Designing an antibody Fv against a YgiT-type zinc finger protein

The target is a YgiT-type zinc finger protein from Selenomonas, possibly just one domain of it. The site spans loops, strands and a helical stretch.

Target sequence: MKRTLDNEITCMVCGGDAILKYGDYERNGIVHHDFPYWECSQCGEKHYDIDMLIELDEREKKVKATA

Starting antibody Fv: VH: DVQLQESGPGLVKPSQSLSLTCTVTGYPITPFNLLNWIRQFPGNKLEWMGYISSSGSTNYNPSLKSRISITRDTSKNQFFLQLNSVTTEDTATYYCAIIFYSYSYWGQGTLVTVSA VL: DIVLTQSPTIMSVSPGEKVTLTCSASSSVNTRFLYWYQQKPGSSPKVWIYSTSNLASGVPARFSGSGSGTSYSLTISSMEAEDAASYFCLQNNKGRFTFGGGTKLELK

This is the structural model for those sequences.
């Protein structure tokens, strides 16, 4: 089930504001476009949602099965 | 499914170093935000020991800062604890854990006894 | 570091009673990083409540969380036998986590 992502979260590392961004995420030689993450505006730490990473794993399995 | 499993020696002598491995299956550890070590003493008290972040930055409990090192090997999907100069007060069940806002994944825990 | 205090250490409660567990902080806690964990003997801790008031997946609706500043609580509207466990609060302040000392909740 897809959930709505908050535009801003508190950085787990420094307590600053981490802002929702979309960009390329490369894994296993596959580039996923428009992948969501939060980047802290203070320390630069990137935060990825575990549910989204699980979804990527499923997408990559389907690509492999059809290749 | 994300699963964590601690491994390492269950008995360590005083003044030696404690080394533990957390093996993560079901997901690559590179994008996880915080890879933690937590211990639970006899009597049930929990203590956060430290983490290594997705960028490789570490943060440690100040009570342990002079003795602790947390590292990772992303190619093996593992992260590690080293605690130097142990005493009997370091006897505890050691957990590795991934903690993110709404989620936590914990290993089953491994008992480490420090005894002469 | 923020010290989290949970009292009492042991609480005995009859089935059907309302339970309130408290977590007091030495200074203000970020409500987004206030957690409650449940732990049963022989098992690892499990996140029960996150961000002060959100129930983790699979947690029964009889549980709730509230609080702000230095005072937080976990409430069970009606005690059930399966709720007997140890409960710990946890907070993260700028990357520094601290646990409360825990409350063991027993069925009377």

Residues are numbered sequentially along each chain, not by an antibody scheme. All structures and binding effects here come from computed models of the complex rather than from measurement. Each design is built on and compared with the current lead, initially the starting Fv.

What does light-chain K94M+G95Y do? It comes out behind in the prediction. Light-chain Lys94 rests against target Cys14, and the Gly95 backbone hydrogen-bonds to target Met12 and Val13. Neither replacement keeps a steady contact. Tyrosine may disturb that close backbone approach, but the two substitutions cannot be separated.

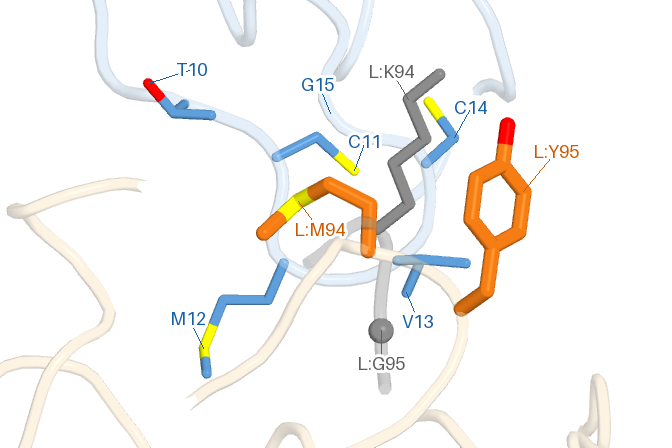
Light-chain K94M+G95Y near target Met12, Val13 and Cys14, with old side chains gray, new ones orange and target residues blue. Each close-up shows one of several predicted models, with close polar atoms joined by dashes; the text goes by what most predictions agree on, which may be fewer bonds.

How does light-chain N92Y fare? It is computed to be strongly unfavorable. Light-chain Asn92 hydrogen-bonds to the backbone of target Met12, whereas the tyrosine design has no reliable pose. A short amide probably fits where a long ring cannot.

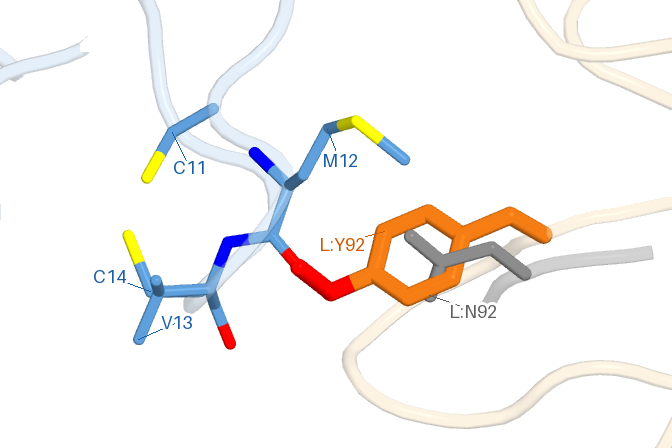
Light-chain N92Y near target Met12 and Val13.

What happens with heavy-chain Y103K? The prediction is about level. Like the tyrosine, the lysine lies against target Ile50, and it adds a salt bridge to target Asp51. That new charge pair brings no clear benefit, perhaps because water competes for it.

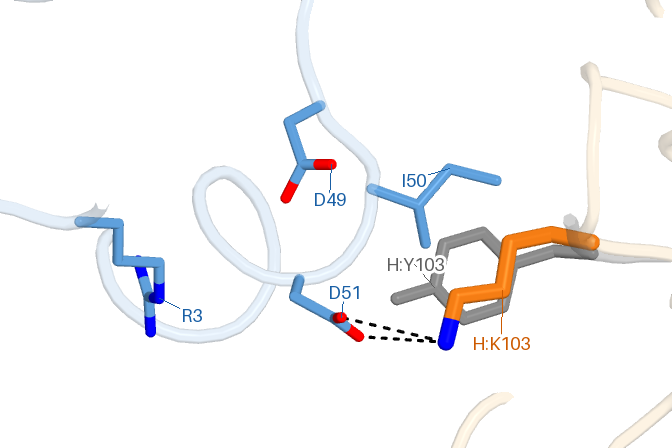
Heavy-chain Y103K beside target Ile50 and Asp51.

How does heavy-chain S55D + light-chain K94R compare? The pair comes out behind in the prediction. Heavy-chain Ser55 hydrogen-bonds to target Glu45; aspartate instead puts a like charge there, and two neighboring hydrogen bonds disappear. Light-chain Arg94 keeps the contact with target Cys14 and adds a bond to its backbone. Repulsion is the likelier culprit, though neither substitution is tested alone.

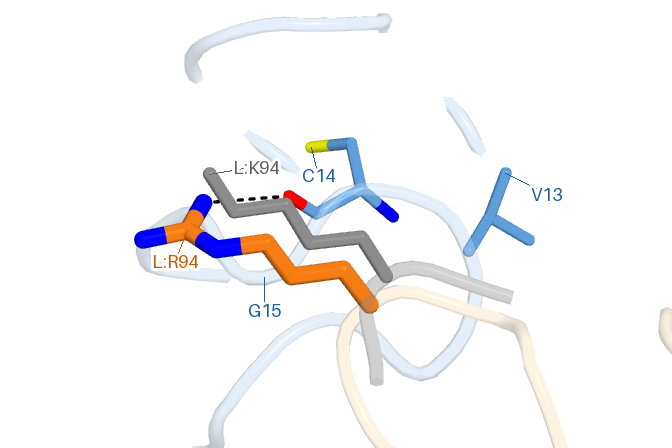
Light-chain K94R beside target Cys14.

What follows from heavy-chain Y105K + light-chain G95W? This design is computed to be unfavorable. Heavy-chain Tyr105 only grazes target Ile50, and lysine finds no steady partner. Light-chain Trp95 trades glycine's backbone bonds for contacts with target Ile9, Thr10 and Met12. The pose shifts, and heavy-chain hydrogen bonds to target Glu45 and Lys46 are lost, which may outweigh the new packing.

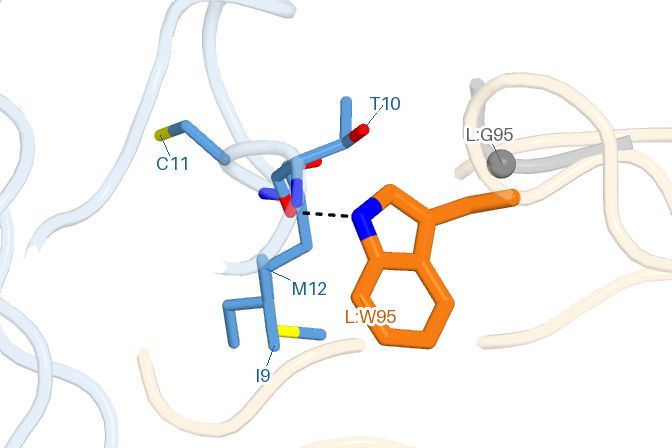
Light-chain G95W near target Ile9, Thr10 and Met12, with the old binder laid onto the new pose.

What is the effect of heavy-chain Y103F? The computed result barely moves. Both rings touch target Ile50, so the hydroxyl appears dispensable in this lead.

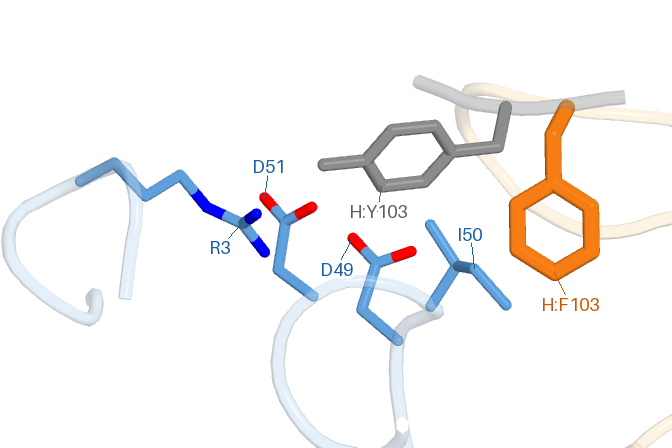
Heavy-chain Y103F beside target Ile50 and Asp51.

Where does heavy-chain N33R land? It comes out behind in the prediction. Heavy-chain Asn33 only brushes target Lys46 and His47, and with arginine the complex cannot be modelled confidently. Its length or charge may be a poor fit, but no contacts confirm this.

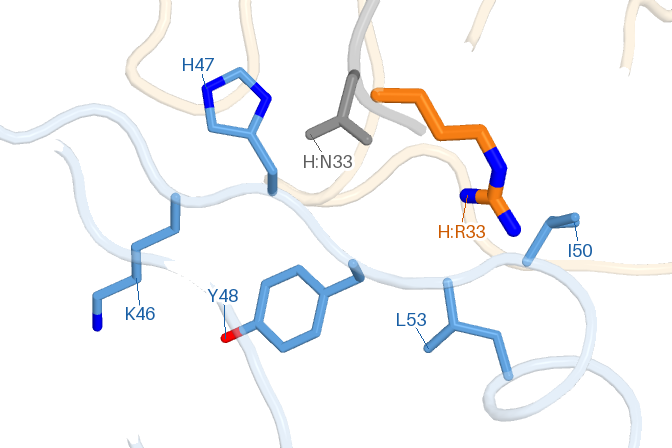
Heavy-chain N33R near target Lys46 and His47.

What does heavy-chain S57K bring? It is computed to be favorable and becomes the current lead. The serine has no steady contact, while lysine reaches target Glu45 for a salt bridge and hydrogen-bonds to the backbone of target Cys43. Heavy-chain Ser54 also gains a backbone bond to Glu45. A long, positive side chain seems to complement this acidic spot.

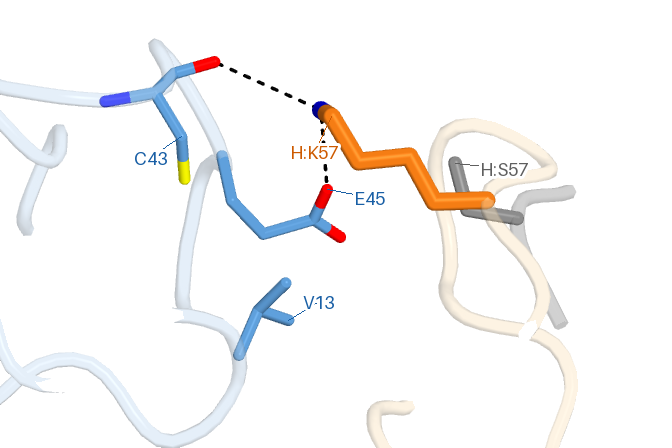
Heavy-chain S57K with target Cys43 and Glu45.

How does heavy-chain F100Q + light-chain G95I perform? It comes out far behind in the prediction, with no dependable pose. In the lead, heavy-chain Phe100 sits against target Met12, His47, Tyr48 and Asp49, while light-chain Gly95 supplies backbone bonds. Losing the central ring, crowding the glycine's position, or both could be responsible.

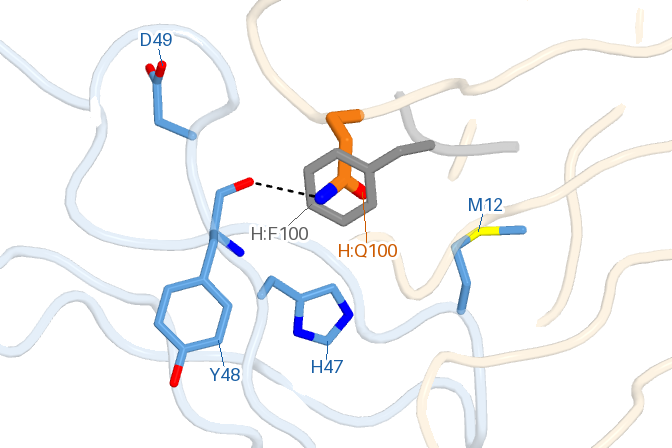
Heavy-chain F100Q near target Met12, His47, Tyr48 and Asp49.

What about heavy-chain P31A+L34M? The combination is computed to be unfavorable. Heavy-chain Ala31 keeps proline's contact with target Leu53 but loses Tyr48. Heavy-chain Met34 retains leucine's contact with target Met12 and adds Val13. Several hydrogen bonds to target Glu45 vanish, suggesting that changes in packing unsettle the nearby polar network.

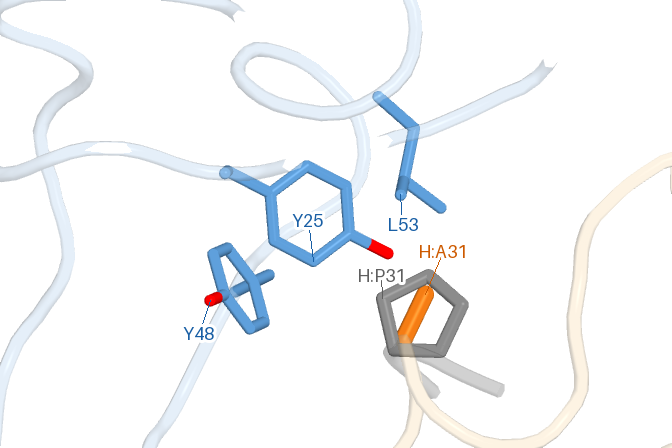
Heavy-chain P31A near target Tyr48 and Leu53.

What does heavy-chain P31I change? The prediction stays about even. Isoleucine also keeps target Leu53 and loses Tyr48, so losing that contact need not be costly by itself.

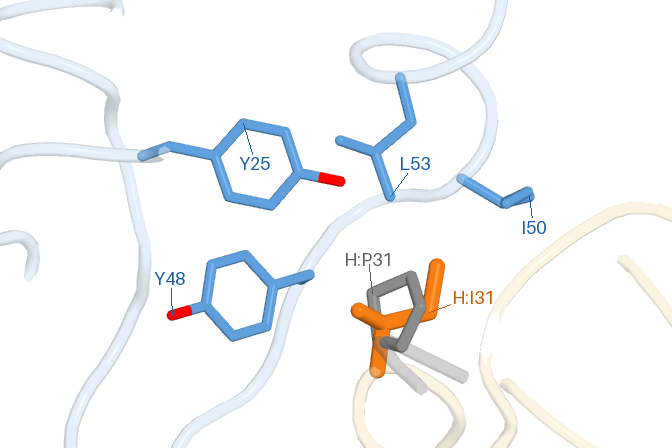
Heavy-chain P31I near target Tyr48 and Leu53.

How does light-chain F33L turn out? It comes out ahead in the prediction and is carried forward as the current lead. Leucine keeps the ring's contacts with target Thr10 and Met12 but releases Cys11. Light-chain Gly95 loses its backbone bonds, while heavy-chain Phe100 gains target Ile9 and Trp38, and heavy-chain Tyr27 gains target Ile54. The smaller side chain may let the heavy chain settle more snugly.

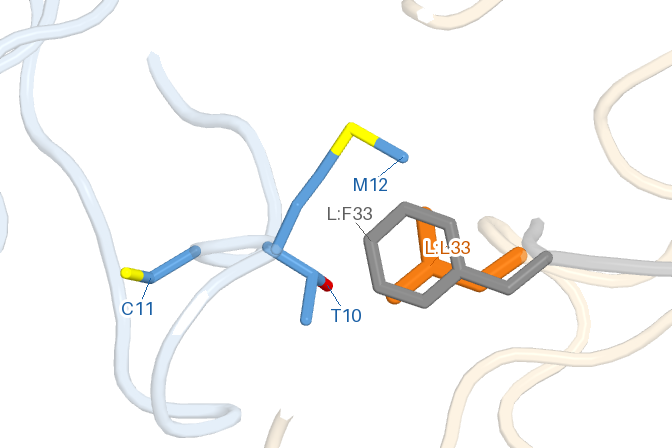
Light-chain F33L beside target Thr10, Cys11 and Met12.

What comes of heavy-chain S53G + light-chain G95P? The design is computed to be strongly unfavorable. Glycine removes the hydroxyl that heavy-chain Ser53 offers target Glu45, and neighboring bonds to target Glu45 and Cys43 go too. Light-chain Gly95 now only skims the target, as does proline. The weakened polar network is a plausible cause, but proline could also distort its loop.

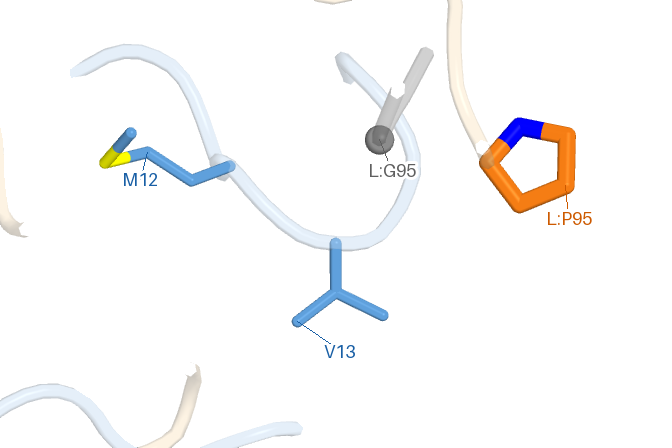
Light-chain G95P near target Met12 and Val13.

Where does heavy-chain Y27I stand? It comes out behind in the prediction. Heavy-chain Tyr27 touches target Arg27, Leu53, Ile54 and Asp57, hydrogen-bonding to Arg27 and the Leu53 backbone. Isoleucine contacts only target Ile50 and Leu53, and heavy-chain Asn33 loses its bonds to target Glu45 and Lys46. In this setting, isoleucine seems to cover the helix less well.

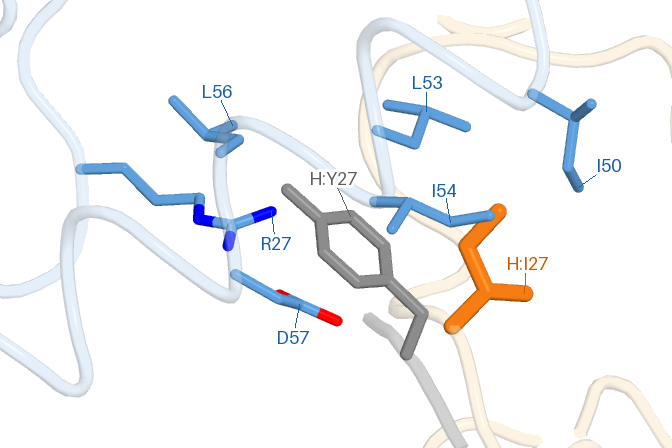
Heavy-chain Y27I among target Arg27, Ile50, Leu53, Ile54 and Asp57.

What results from heavy-chain P31F + light-chain N92S? It falls far behind in the prediction. Heavy-chain Phe31 adds target Arg27 and Leu56 to proline's Tyr25, Tyr48 and Leu53 contacts. Light-chain Ser92, however, loses the bond to the target Met12 backbone, and light-chain Leu33 loses Met12 too. Together with the tyrosine result, this suggests that light-chain Asn92 matters, although the new ring may share the blame.

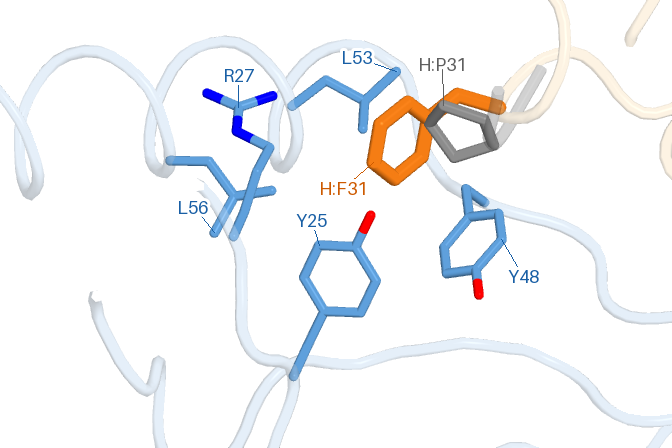
Heavy-chain P31F among target Tyr25, Arg27, Tyr48, Leu53 and Leu56.

How does heavy-chain L34Y + light-chain L33T measure up? It is computed to be highly unfavorable. Heavy-chain Tyr34 keeps leucine's contact with target Met12 and adds hydrogen bonds to that residue's backbone and to target His47. Light-chain Thr33 keeps target Thr10 but loses Met12, and several bonds to target Glu45 break. Changing both leucines around Met12 may misalign the interface.

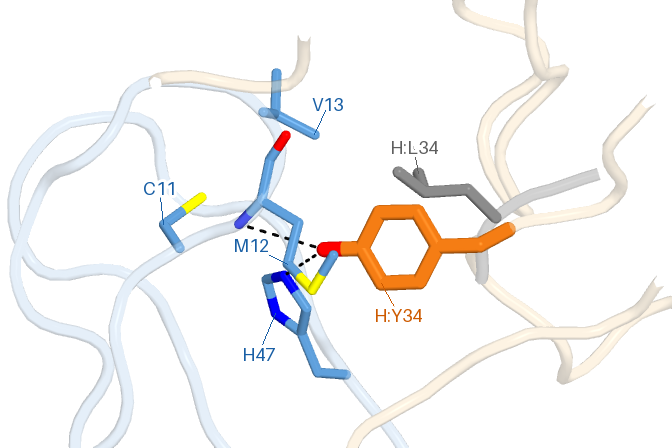
Heavy-chain L34Y near target Met12 and His47.

What does heavy-chain Y27M do? The computed outcome is essentially unchanged. Methionine gives up tyrosine's hydrogen bonds but still lies against target Leu53 and Ile54. Nonpolar contact with the helix may therefore matter more than those bonds.

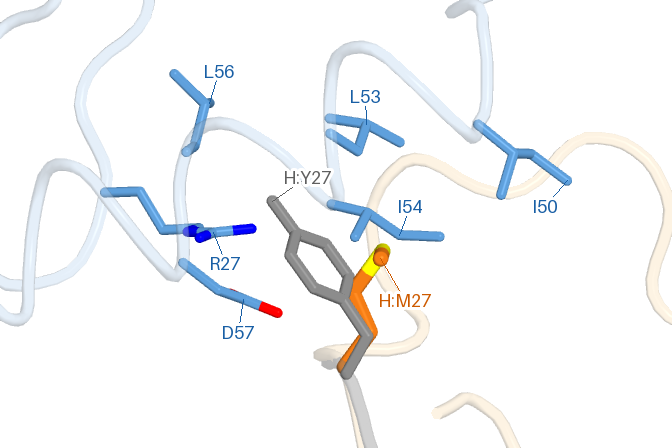
Heavy-chain Y27M near target Arg27, Leu53 and Ile54.

How does heavy-chain Y27I+F32I fare? It comes out ahead in the prediction and becomes the current lead. Heavy-chain Ile32 keeps phenylalanine's contact with target Ile50 but releases Leu53. Heavy-chain Ile27 lacks tyrosine's hydrogen bonds, yet now covers target Ile50, Leu53 and Ile54, although heavy-chain Lys57 loses its bond to target Cys43. Since Y27I alone is unfavorable, trimming the neighboring ring may give Ile27 room to fit. F32I is never tested alone, so its independent effect is unknown.

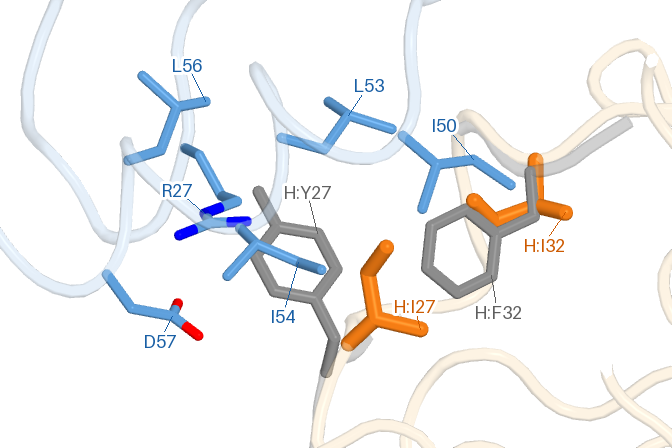
Heavy-chain Y27I+F32I near target Ile50, Leu53 and Ile54.

The best design overall carries heavy-chain Y27I+F32I+S57K and light-chain F33L. It comes out far ahead of the start in the prediction, with a confidently modelled interface.

Final sequence: VH: DVQLQESGPGLVKPSQSLSLTCTVTGIPITPINLLNWIRQFPGNKLEWMGYISSSGKTNYNPSLKSRISITRDTSKNQFFLQLNSVTTEDTATYYCAIIFYSYSYWGQGTLVTVSA VL: DIVLTQSPTIMSVSPGEKVTLTCSASSSVNTRLLYWYQQKPGSSPKVWIYSTSNLASGVPARFSGSGSGTSYSLTISSMEAEDAASYFCLQNNKGRFTFGGGTKLELK

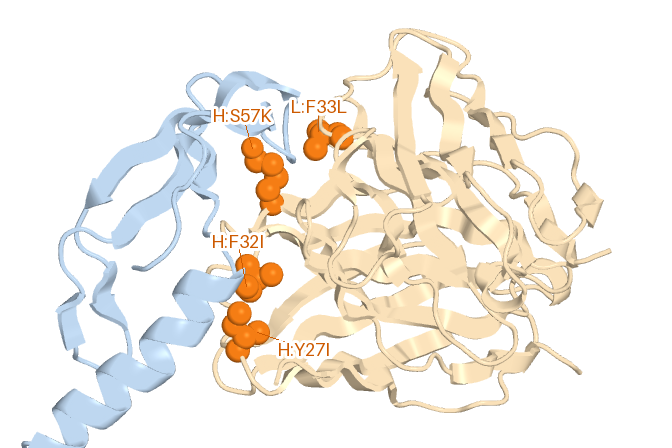
The whole final complex, with the target pale blue, the binder pale orange and side chains that differ from the start as orange spheres.

At target Met12, the predictions favor a nonpolar surround of heavy-chain Leu34, Phe100 and Tyr101 and light-chain Leu33, with light-chain Asn92 bonding to the backbone. On the target helix at Ile50, Leu53 and Ile54, they favor fitted hydrophobic side chains, best supplied by isoleucines at heavy-chain positions 27 and 32 together. Heavy-chain position 103 tolerates tyrosine, phenylalanine or lysine.

At target Glu45, they favor small hydrogen-bonding residues: heavy-chain Asn33, Ser53, Ser54 and Ser55. Lysine at heavy-chain position 57 helps when introduced, though it has no steady contact in the final model.

The predictions discourage replacing light-chain Asn92 or putting arginine at heavy-chain position 33. On the evidence of paired substitutions only, they also discourage negative charge beside target Glu45 and replacing light-chain Gly95 or heavy-chain Phe100. Extra local contacts are no guarantee of a predicted gain, especially when the bonds around target Glu45 are lost.